A phenylalanine in a strand marks the site studied here, on a STAS/SEC14 domain-containing protein from Pontibacter. The binder is a nanobody, and both chains are numbered sequentially as shown.

Target sequence: MHLKQFLEEPVALKTAMGDVYFTLQQENDYTLAKWYGNITADDVVKASRTFLHFQRIYPCSKLLNDKSESTGDWQEANDWLEFEWVPAAVAAGLRCMAHIYSKSMITNFSEHDFLARPAPHLQLAEFTDLATAVKWLEQCEL

Starting nanobody: DVQLQESGGGLVQAGGSLRLSCAASGSILDLDIMGWWRQAPGKEREFVARIDDEGDIKLADSVKGRFTISIDSAENTLALQMNRLKPEDTAVYYCFALKGRMYWGQGTQVTVSS

Co-folded model of the target and the binder:
């Protein structure tokens, strides 16, 4: 019964050139979103809408959002993420979200791109270490 | 877990100076990065300055030449010296640290009056 409530295979989004830039898959205790390559604000909006579509079908309270293999500037998406995406994700059952960044993102900070905006009703944390992020997410209280 | 506590905020006239401090619960020298972000009312959080474990410093363009970041290992504190303050510097200033995870202080208010 629970197996029919999961994505059977990862979802992948591709650029016009055919390169995967975003994947979404379910683990036992959390959803895993991964980003690859140079990411634009339009890419963020498209992938985040794709997340909402599947989150509504297969709700999960915990999201691991791994940006460690991506680059780019998506600051133009930040208003939409804060005012449209976050409320919709919370309404669809999301409660805890871990962001994973590369060390180079942190050591070469962009004034606008590193830290998430406020996200009411979500527990958020930022990491550069995958194991630490997973442990925090598994221990996150709903 | 790392606990961070800011101090030194307050009200200052434009052109004045303030020095912020951030105390860490563990040895500050064991952290990978420490620094400061700020948030003005109704605006998103903005990067100010950071120093890493090799001593490399990055400052936001808006504060270069006015702000200095440093570590006081004897006091186990991070400092932000803010000179030639402008009303645009008015914000809550948050200390942050990185050690596998980002840790944040609760913030200290800086208000610059004209």
């Amino acid at each position: 019964m629970h197996l029919k409530q999961f994505l059977e295979e990862p979802v992948a989004l591709k650029t016009a050139m055919g390169d995967v830039y975003f994947t979404l898959q379910q683990e036992n205790d959390y959803t895993l979103a991964k980003w690859y390559g140079n990411i634009t604000a339009d890419d963020v909006v498209k992938a985040s809408r794709t997340f909402l579509h599947f989150q509504r079908i297969y709700p999960c309270s915990k999201l691991l959002n791994d940006k460690s293999e991506s680059t780019g500037d998506w600051q133009e998406a930040n208003d939409w993420l804060e005012f449209e995406w976050v409320p919709a994700a919370v309404a669809a059952g999301l409660r805890c979200m871990a962001h994973i960044y590369s060390k180079s993102m942190i050591t070469n900070f962009s004034e606008h791109d590193f830290l998430a905006r406020p996200a009411p009703h979500l527990q958020l944390a930022e990491f550069t270490d995958l194991a630490t992020a997973v442990k925090w997410l598994e221990q996150c209280e709903l | 877990d790392v606990q961070l506590q800011e101090s030194g905020g307050g009200l200052v006239q434009a052109g004045g100076s303030l020095r912020l401090s951030c105390a860490a619960s563990g040895s500050i020298l064991d952290l990978d990065i420490m620094g400061w972000w700020r948030q003005a009312p109704g605006k998103e959080r903005e990067f100010v300055a950071r120093i890493d474990d090799e001593g490399d410093i990055k400052l936001a363009d808006s504060v270069k030449g006015r702000f200095t970041i440093s570590i006081d290992s004897a006091e186990n504190t991070l400092a932000l010296q803010m000179n030639r303050l402008k009303p645009e510097d008015t914000a809550v200033y948050y200390c942050f640290a990185l050690k596998g995870r980002m840790y944040w202080g609760q913030g200290t208010q800086v208000t610059v009056s004209s």

All structures and effects on binding described here are computed, presumably reasonable guesses from a structure prediction model, and none has been measured. In the starting model, the target's phenylalanine, F127, lay against binder R101 in CDR3. Nearby, binder L98 touched target I106, in a helix, and T128, in a loop. Binder M102 covered I106, F114 and E126, and its backbone hydrogen-bonded with that of E126. In CDR1, binder I33 rested on target I106 and T107, while framework residue E44 formed a salt bridge with target R117. Each mutant below was built on the best sequence so far, called the parent sequence.

The first mutant carried K58F in CDR2 and G100W in CDR3, and its predicted affinity was far lower, so the parent sequence stayed as it was. K58 had hydrogen-bonded through its side chain to the backbone of target N108, and G100 had shared a backbone hydrogen bond with T128. The model found no reliable placement for the mutant. Phenylalanine cannot replace lysine's hydrogen bond, and tryptophan may have been too bulky for glycine's place; the pair does not show which mattered more.

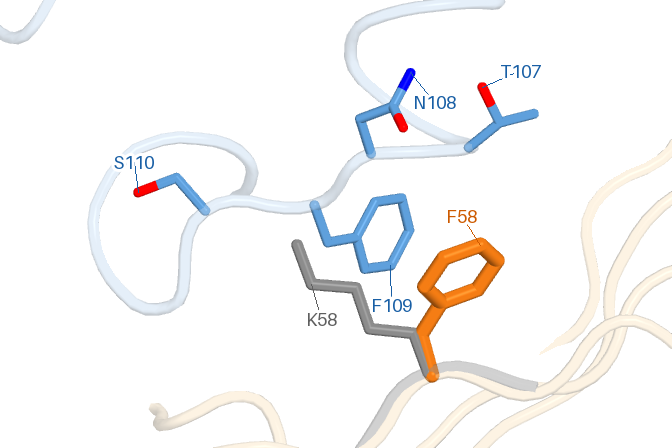
Binder edit K58F, laid onto the earlier design's pose, near target T107, N108, F109 and S110, with the old side chain gray, the new one orange and the target blue. These views use one predicted model apiece and draw its polar contacts as dashes; only those that persist from model to model count as bonds in the text.

The next mutant combined D32E in CDR1 with R101K in CDR3. Predicted affinity was higher, and both edits were carried forward. D32 had made no steady contact; E32 came just within reach of target K103, a helix residue. K101 still lay against F127, as the arginine had. An acid one carbon longer may suit a site near a lysine, but contacts this similar do not really explain the gain.

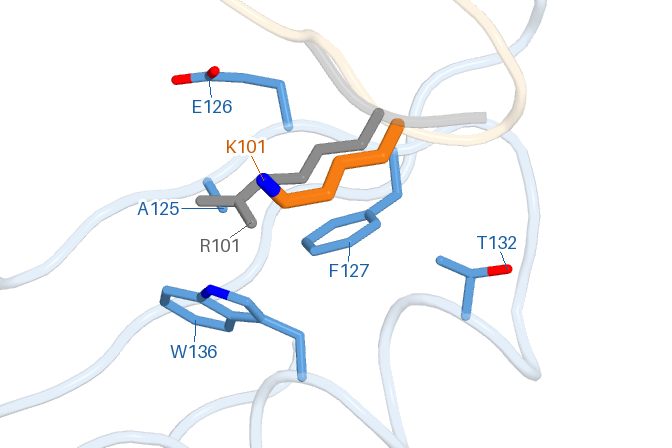
Binder edit R101K beside target A125, E126, F127, T132 and W136.

L98Y and G100S, both in CDR3, were then made together, and predicted affinity fell far below that of the parent sequence, which was retained. L98 had rested on target I106 and T128, and the backbone of G100 had bonded with T128 and D129. Neither contact could be traced dependably in the mutant. Tyrosine's larger ring may have fitted poorly where leucine had been, though the effect of the serine cannot be separated from it.

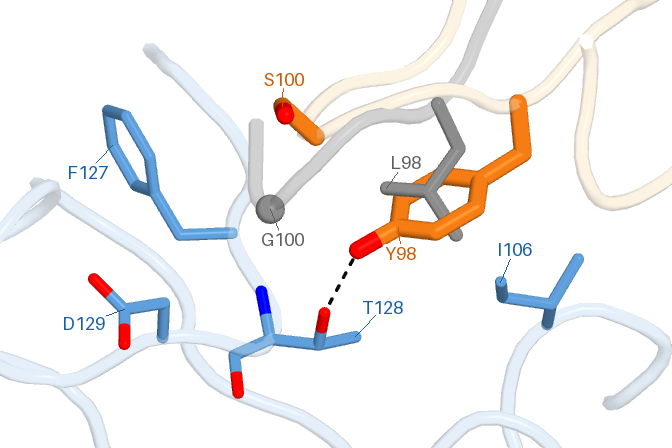
Binder edits L98Y and G100S near target I106, F127, T128 and D129.

K101V was tested alone. It gave a far lower predicted affinity and was not kept. K101 had lain along target F127, and with valine the model lost a dependable pose. Valine is greasy enough to meet a phenylalanine, so the likelier loss is lysine's length, its positive charge, or both.

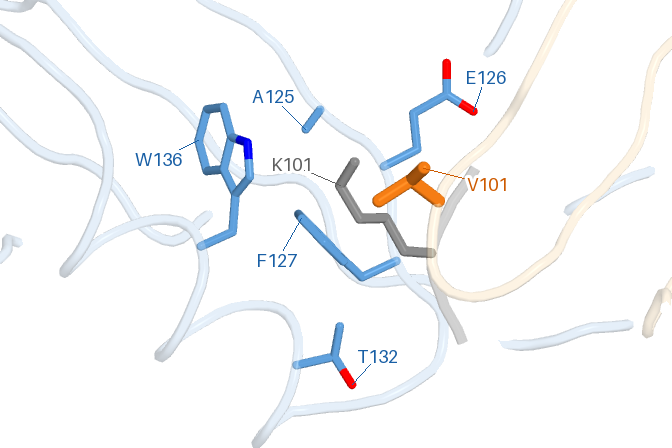
Binder edit K101V beside target A125, E126, F127, T132 and W136.

L98D, also a single edit, had a higher predicted affinity and joined the parent sequence. The leucine's contact with target I106 disappeared, but D98 formed a salt bridge with K103 and a hydrogen bond to T128, while still touching T128. Opposite charges offer a plausible reason for the gain. The whole pose also shifted, bringing binder E44 against target Q75 and D113, the latter a like-charged neighbor, so the new salt bridge may not be the full story.

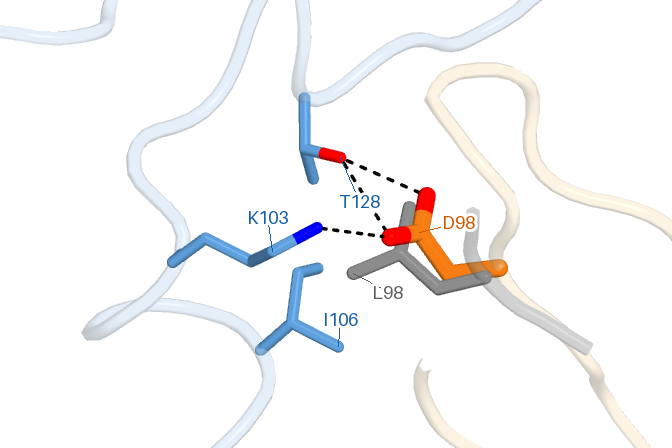
Binder edit L98D near target K103, I106 and T128.

I33Y in CDR1 and R50H in CDR2 came as a pair, with predicted affinity far lower than before; neither was adopted. I33 had touched target K103, I106 and T107, whereas Y33 kept only K103. H50 still met T107, as R50 had. Elsewhere, the salt bridge from D98 to K103 was lost, as were a backbone hydrogen bond from binder R45 to D113 and the contact of M102 with Y101. The bulkier, more polar tyrosine may have disturbed this greasy patch, but the histidine cannot be excluded.

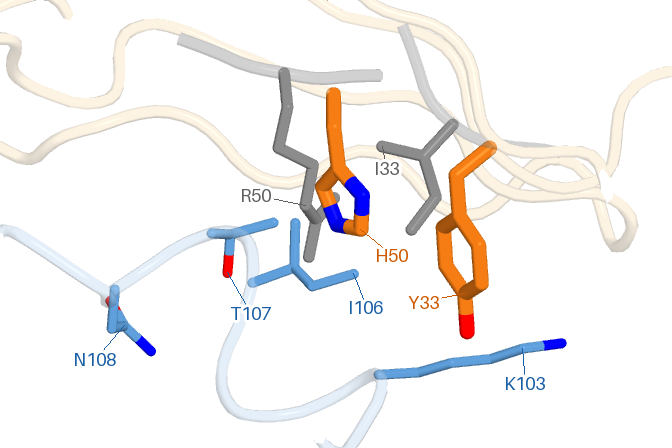
Binder edits I33Y and R50H near target K103, I106, T107 and N108.

R50S in CDR2 and K101P in CDR3 were combined next. The mutant's predicted affinity was far lower, leaving the parent sequence unchanged. R50 had rested on target T107 and K101 on F127; the model could not place either replacement with confidence. Both edits swapped a long, charged side chain for a small, uncharged one, which may have cost reach on both sides, in proportions the pair cannot reveal.

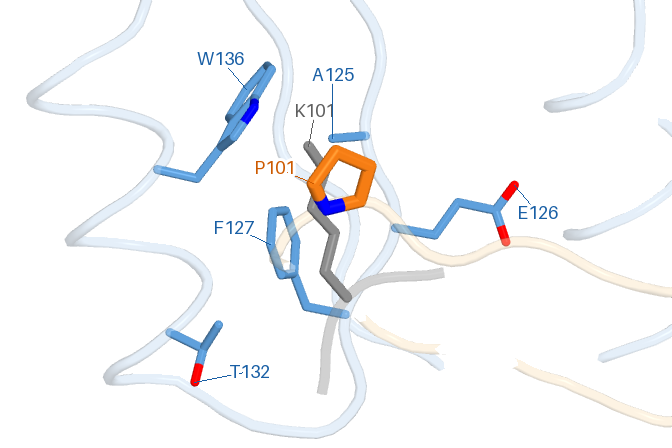
Binder edit K101P beside target A125, E126, F127, T132 and W136.

I33M and M102I were paired in the following mutant, which had a higher predicted affinity and became the parent sequence. M33 touched only target I106, giving up K103 and T107. I102 kept I106, E126 and the backbone hydrogen bond with E126, but let go of Y101. The backbone bond from R45 to D113 also vanished. Since the listed contacts became fewer, they do not explain the improvement; both positions did remain greasy beside I106.

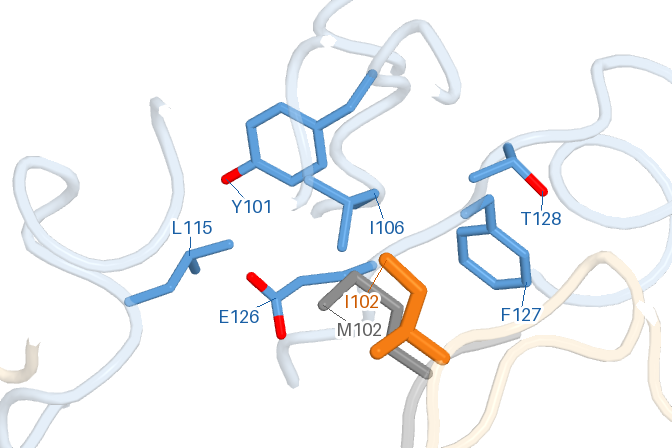
Binder edit M102I near target Y101, I106, L115, E126, F127 and T128.

E32K and K101D reversed the charge at two positions, and predicted affinity was far lower, so both were dropped. E32 had by now settled into a salt bridge with target K103, while K101 still covered F127. No trustworthy pose emerged for the mutant. A lysine facing K103 would be expected to repel it, and aspartate is shorter than the lysine it replaced, but the two effects were not tested apart.

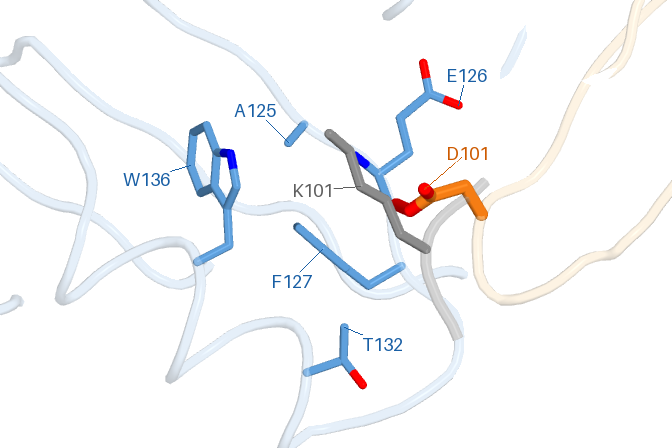
Binder edit K101D beside target A125, E126, F127, T132 and W136.

F96Y and G100Y put two tyrosines into CDR3. Predicted affinity dropped far below the parent sequence, which was kept. F96 had sat against target I106, and G100 had held T128 and D129 through its backbone; in the mutant, neither arrangement was modelled reliably. Tyrosine adds a polar group at 96 and considerable bulk at 100, and the latter may have been harder to accommodate.

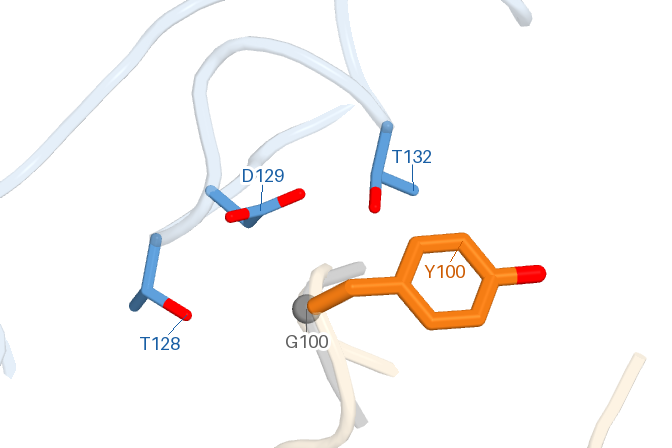
Binder edit G100Y, laid onto the earlier design's pose, near target T128, D129 and T132.

With G100P and K101L side by side, the mutant's predicted affinity was again far lower, and neither edit was retained. The backbone bonds of G100 with T128 and D129, and the contact of K101 with F127, had no dependable counterpart. Proline has no backbone NH to offer and is stiffer than glycine, while leucine lacks lysine's charge; either could have contributed.

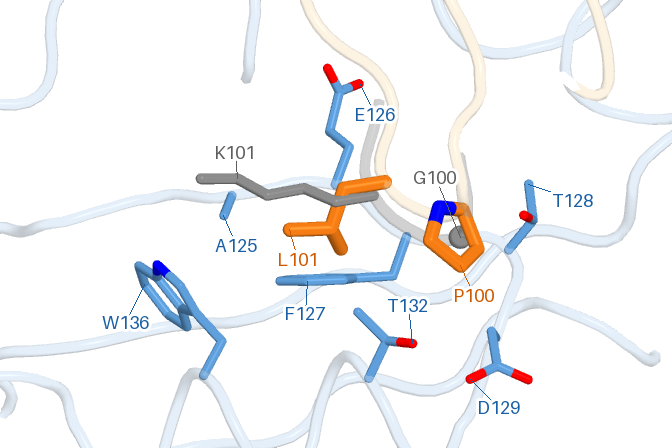
Binder edits G100P and K101L, laid onto the earlier design's pose, near target A125, E126, F127, T128, D129, T132 and W136.

F96W and I102V, both in CDR3, lowered predicted affinity, though less drastically, and the parent sequence stood. W96 still touched target I106. V102 kept its backbone bond with E126 and its contact there, but exchanged I106 for F127. Valine is one carbon smaller than isoleucine, which may explain the lost contact with I106, though tryptophan's extra size could equally be to blame.

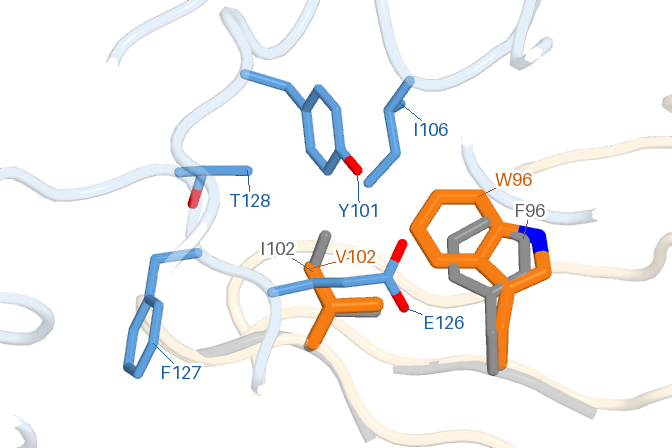
Binder edits I102V and F96W near target Y101, I106, E126, F127 and T128.

R50Y and G100P were then joined, with far lower predicted affinity, and the parent sequence was left untouched. R50 no longer had a steady contact with the target, whereas G100 still bonded through its backbone with T128 and D129. The mutant had no reliable pose. Proline's missing NH and rigidity are a reasonable suspicion, but the bulky tyrosine was present as well.

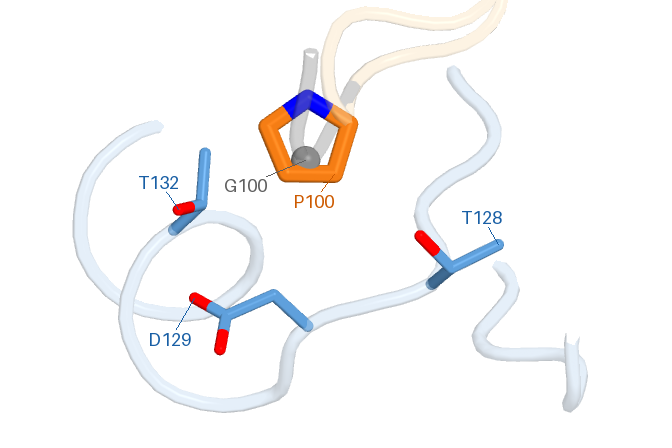
Binder edit G100P near target T128, D129 and T132.

E32H, tested by itself, had a lower predicted affinity and was set aside. The salt bridge between E32 and target K103 gave way to a hydrogen bond and side-chain contact with the same lysine. Histidine can still touch K103, but it lacks glutamate's negative charge, which probably accounts for the loss.

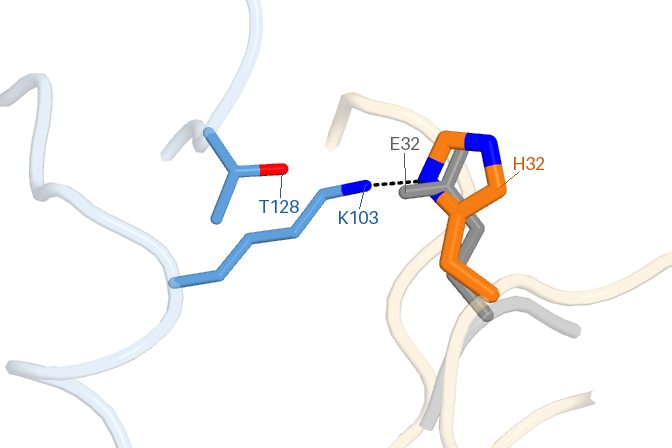
Binder edit E32H near target K103 and T128.

G100K and I102K placed two lysines in CDR3. Predicted affinity was far lower, and neither edit was carried forward. G100 had bonded through its backbone with T128 and D129, and I102 had covered I106 and E126 while its backbone bonded with E126. The model gave no confident arrangement for the lysines. A charged chain is a poor match for greasy I106, and a long one may not fit at 100; the pair leaves their shares open.

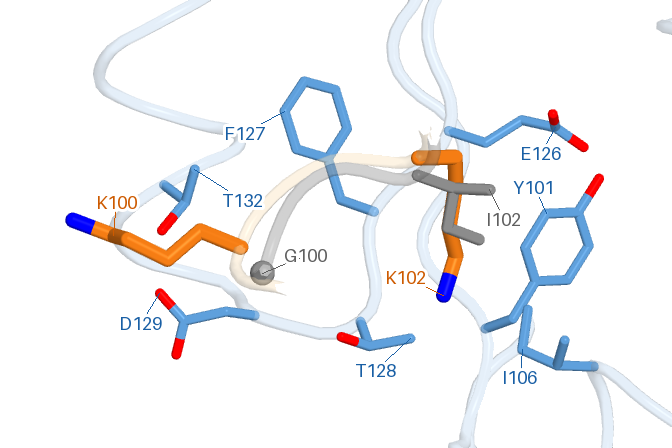
Binder edits I102K and G100K, laid onto the earlier design's pose, near target Y101, I106, E126, F127, T128, D129 and T132.

The best sequence overall was therefore the starting nanobody with D32E, I33M, L98D, R101K and M102I, and its predicted affinity was far higher than that of the start.

Best nanobody: DVQLQESGGGLVQAGGSLRLSCAASGSILDLEMMGWWRQAPGKEREFVARIDDEGDIKLADSVKGRFTISIDSAENTLALQMNRLKPEDTAVYYCFADKGKIYWGQGTQVTVSS

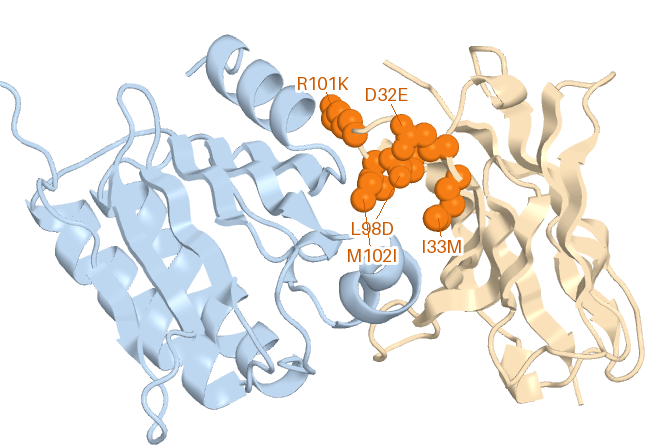
The whole complex, with the target pale blue, the binder pale orange and the side chains that differ from the start shown as orange spheres.

For this target, the predictions favored negative charge facing K103: aspartate at binder position 98 and glutamate at 32, where histidine alone was worse. Around I106 they favored greasy side chains, with methionine at 33, phenylalanine at 96 and isoleucine at 102, although the replacements there were always tested in pairs. At 101, a long, positively charged side chain suited F127; valine alone was far worse, and proline, aspartate and leucine fared no better in pairs. Glycine at 100 appeared best left alone, since mutants with tryptophan, serine, tyrosine, proline or lysine there were all far worse, though each carried a second edit. R50 and K58 also seemed safer unchanged, on thinner evidence. The predictions advised against positive charge facing K103, bulk or proline at 100, and charge against I106.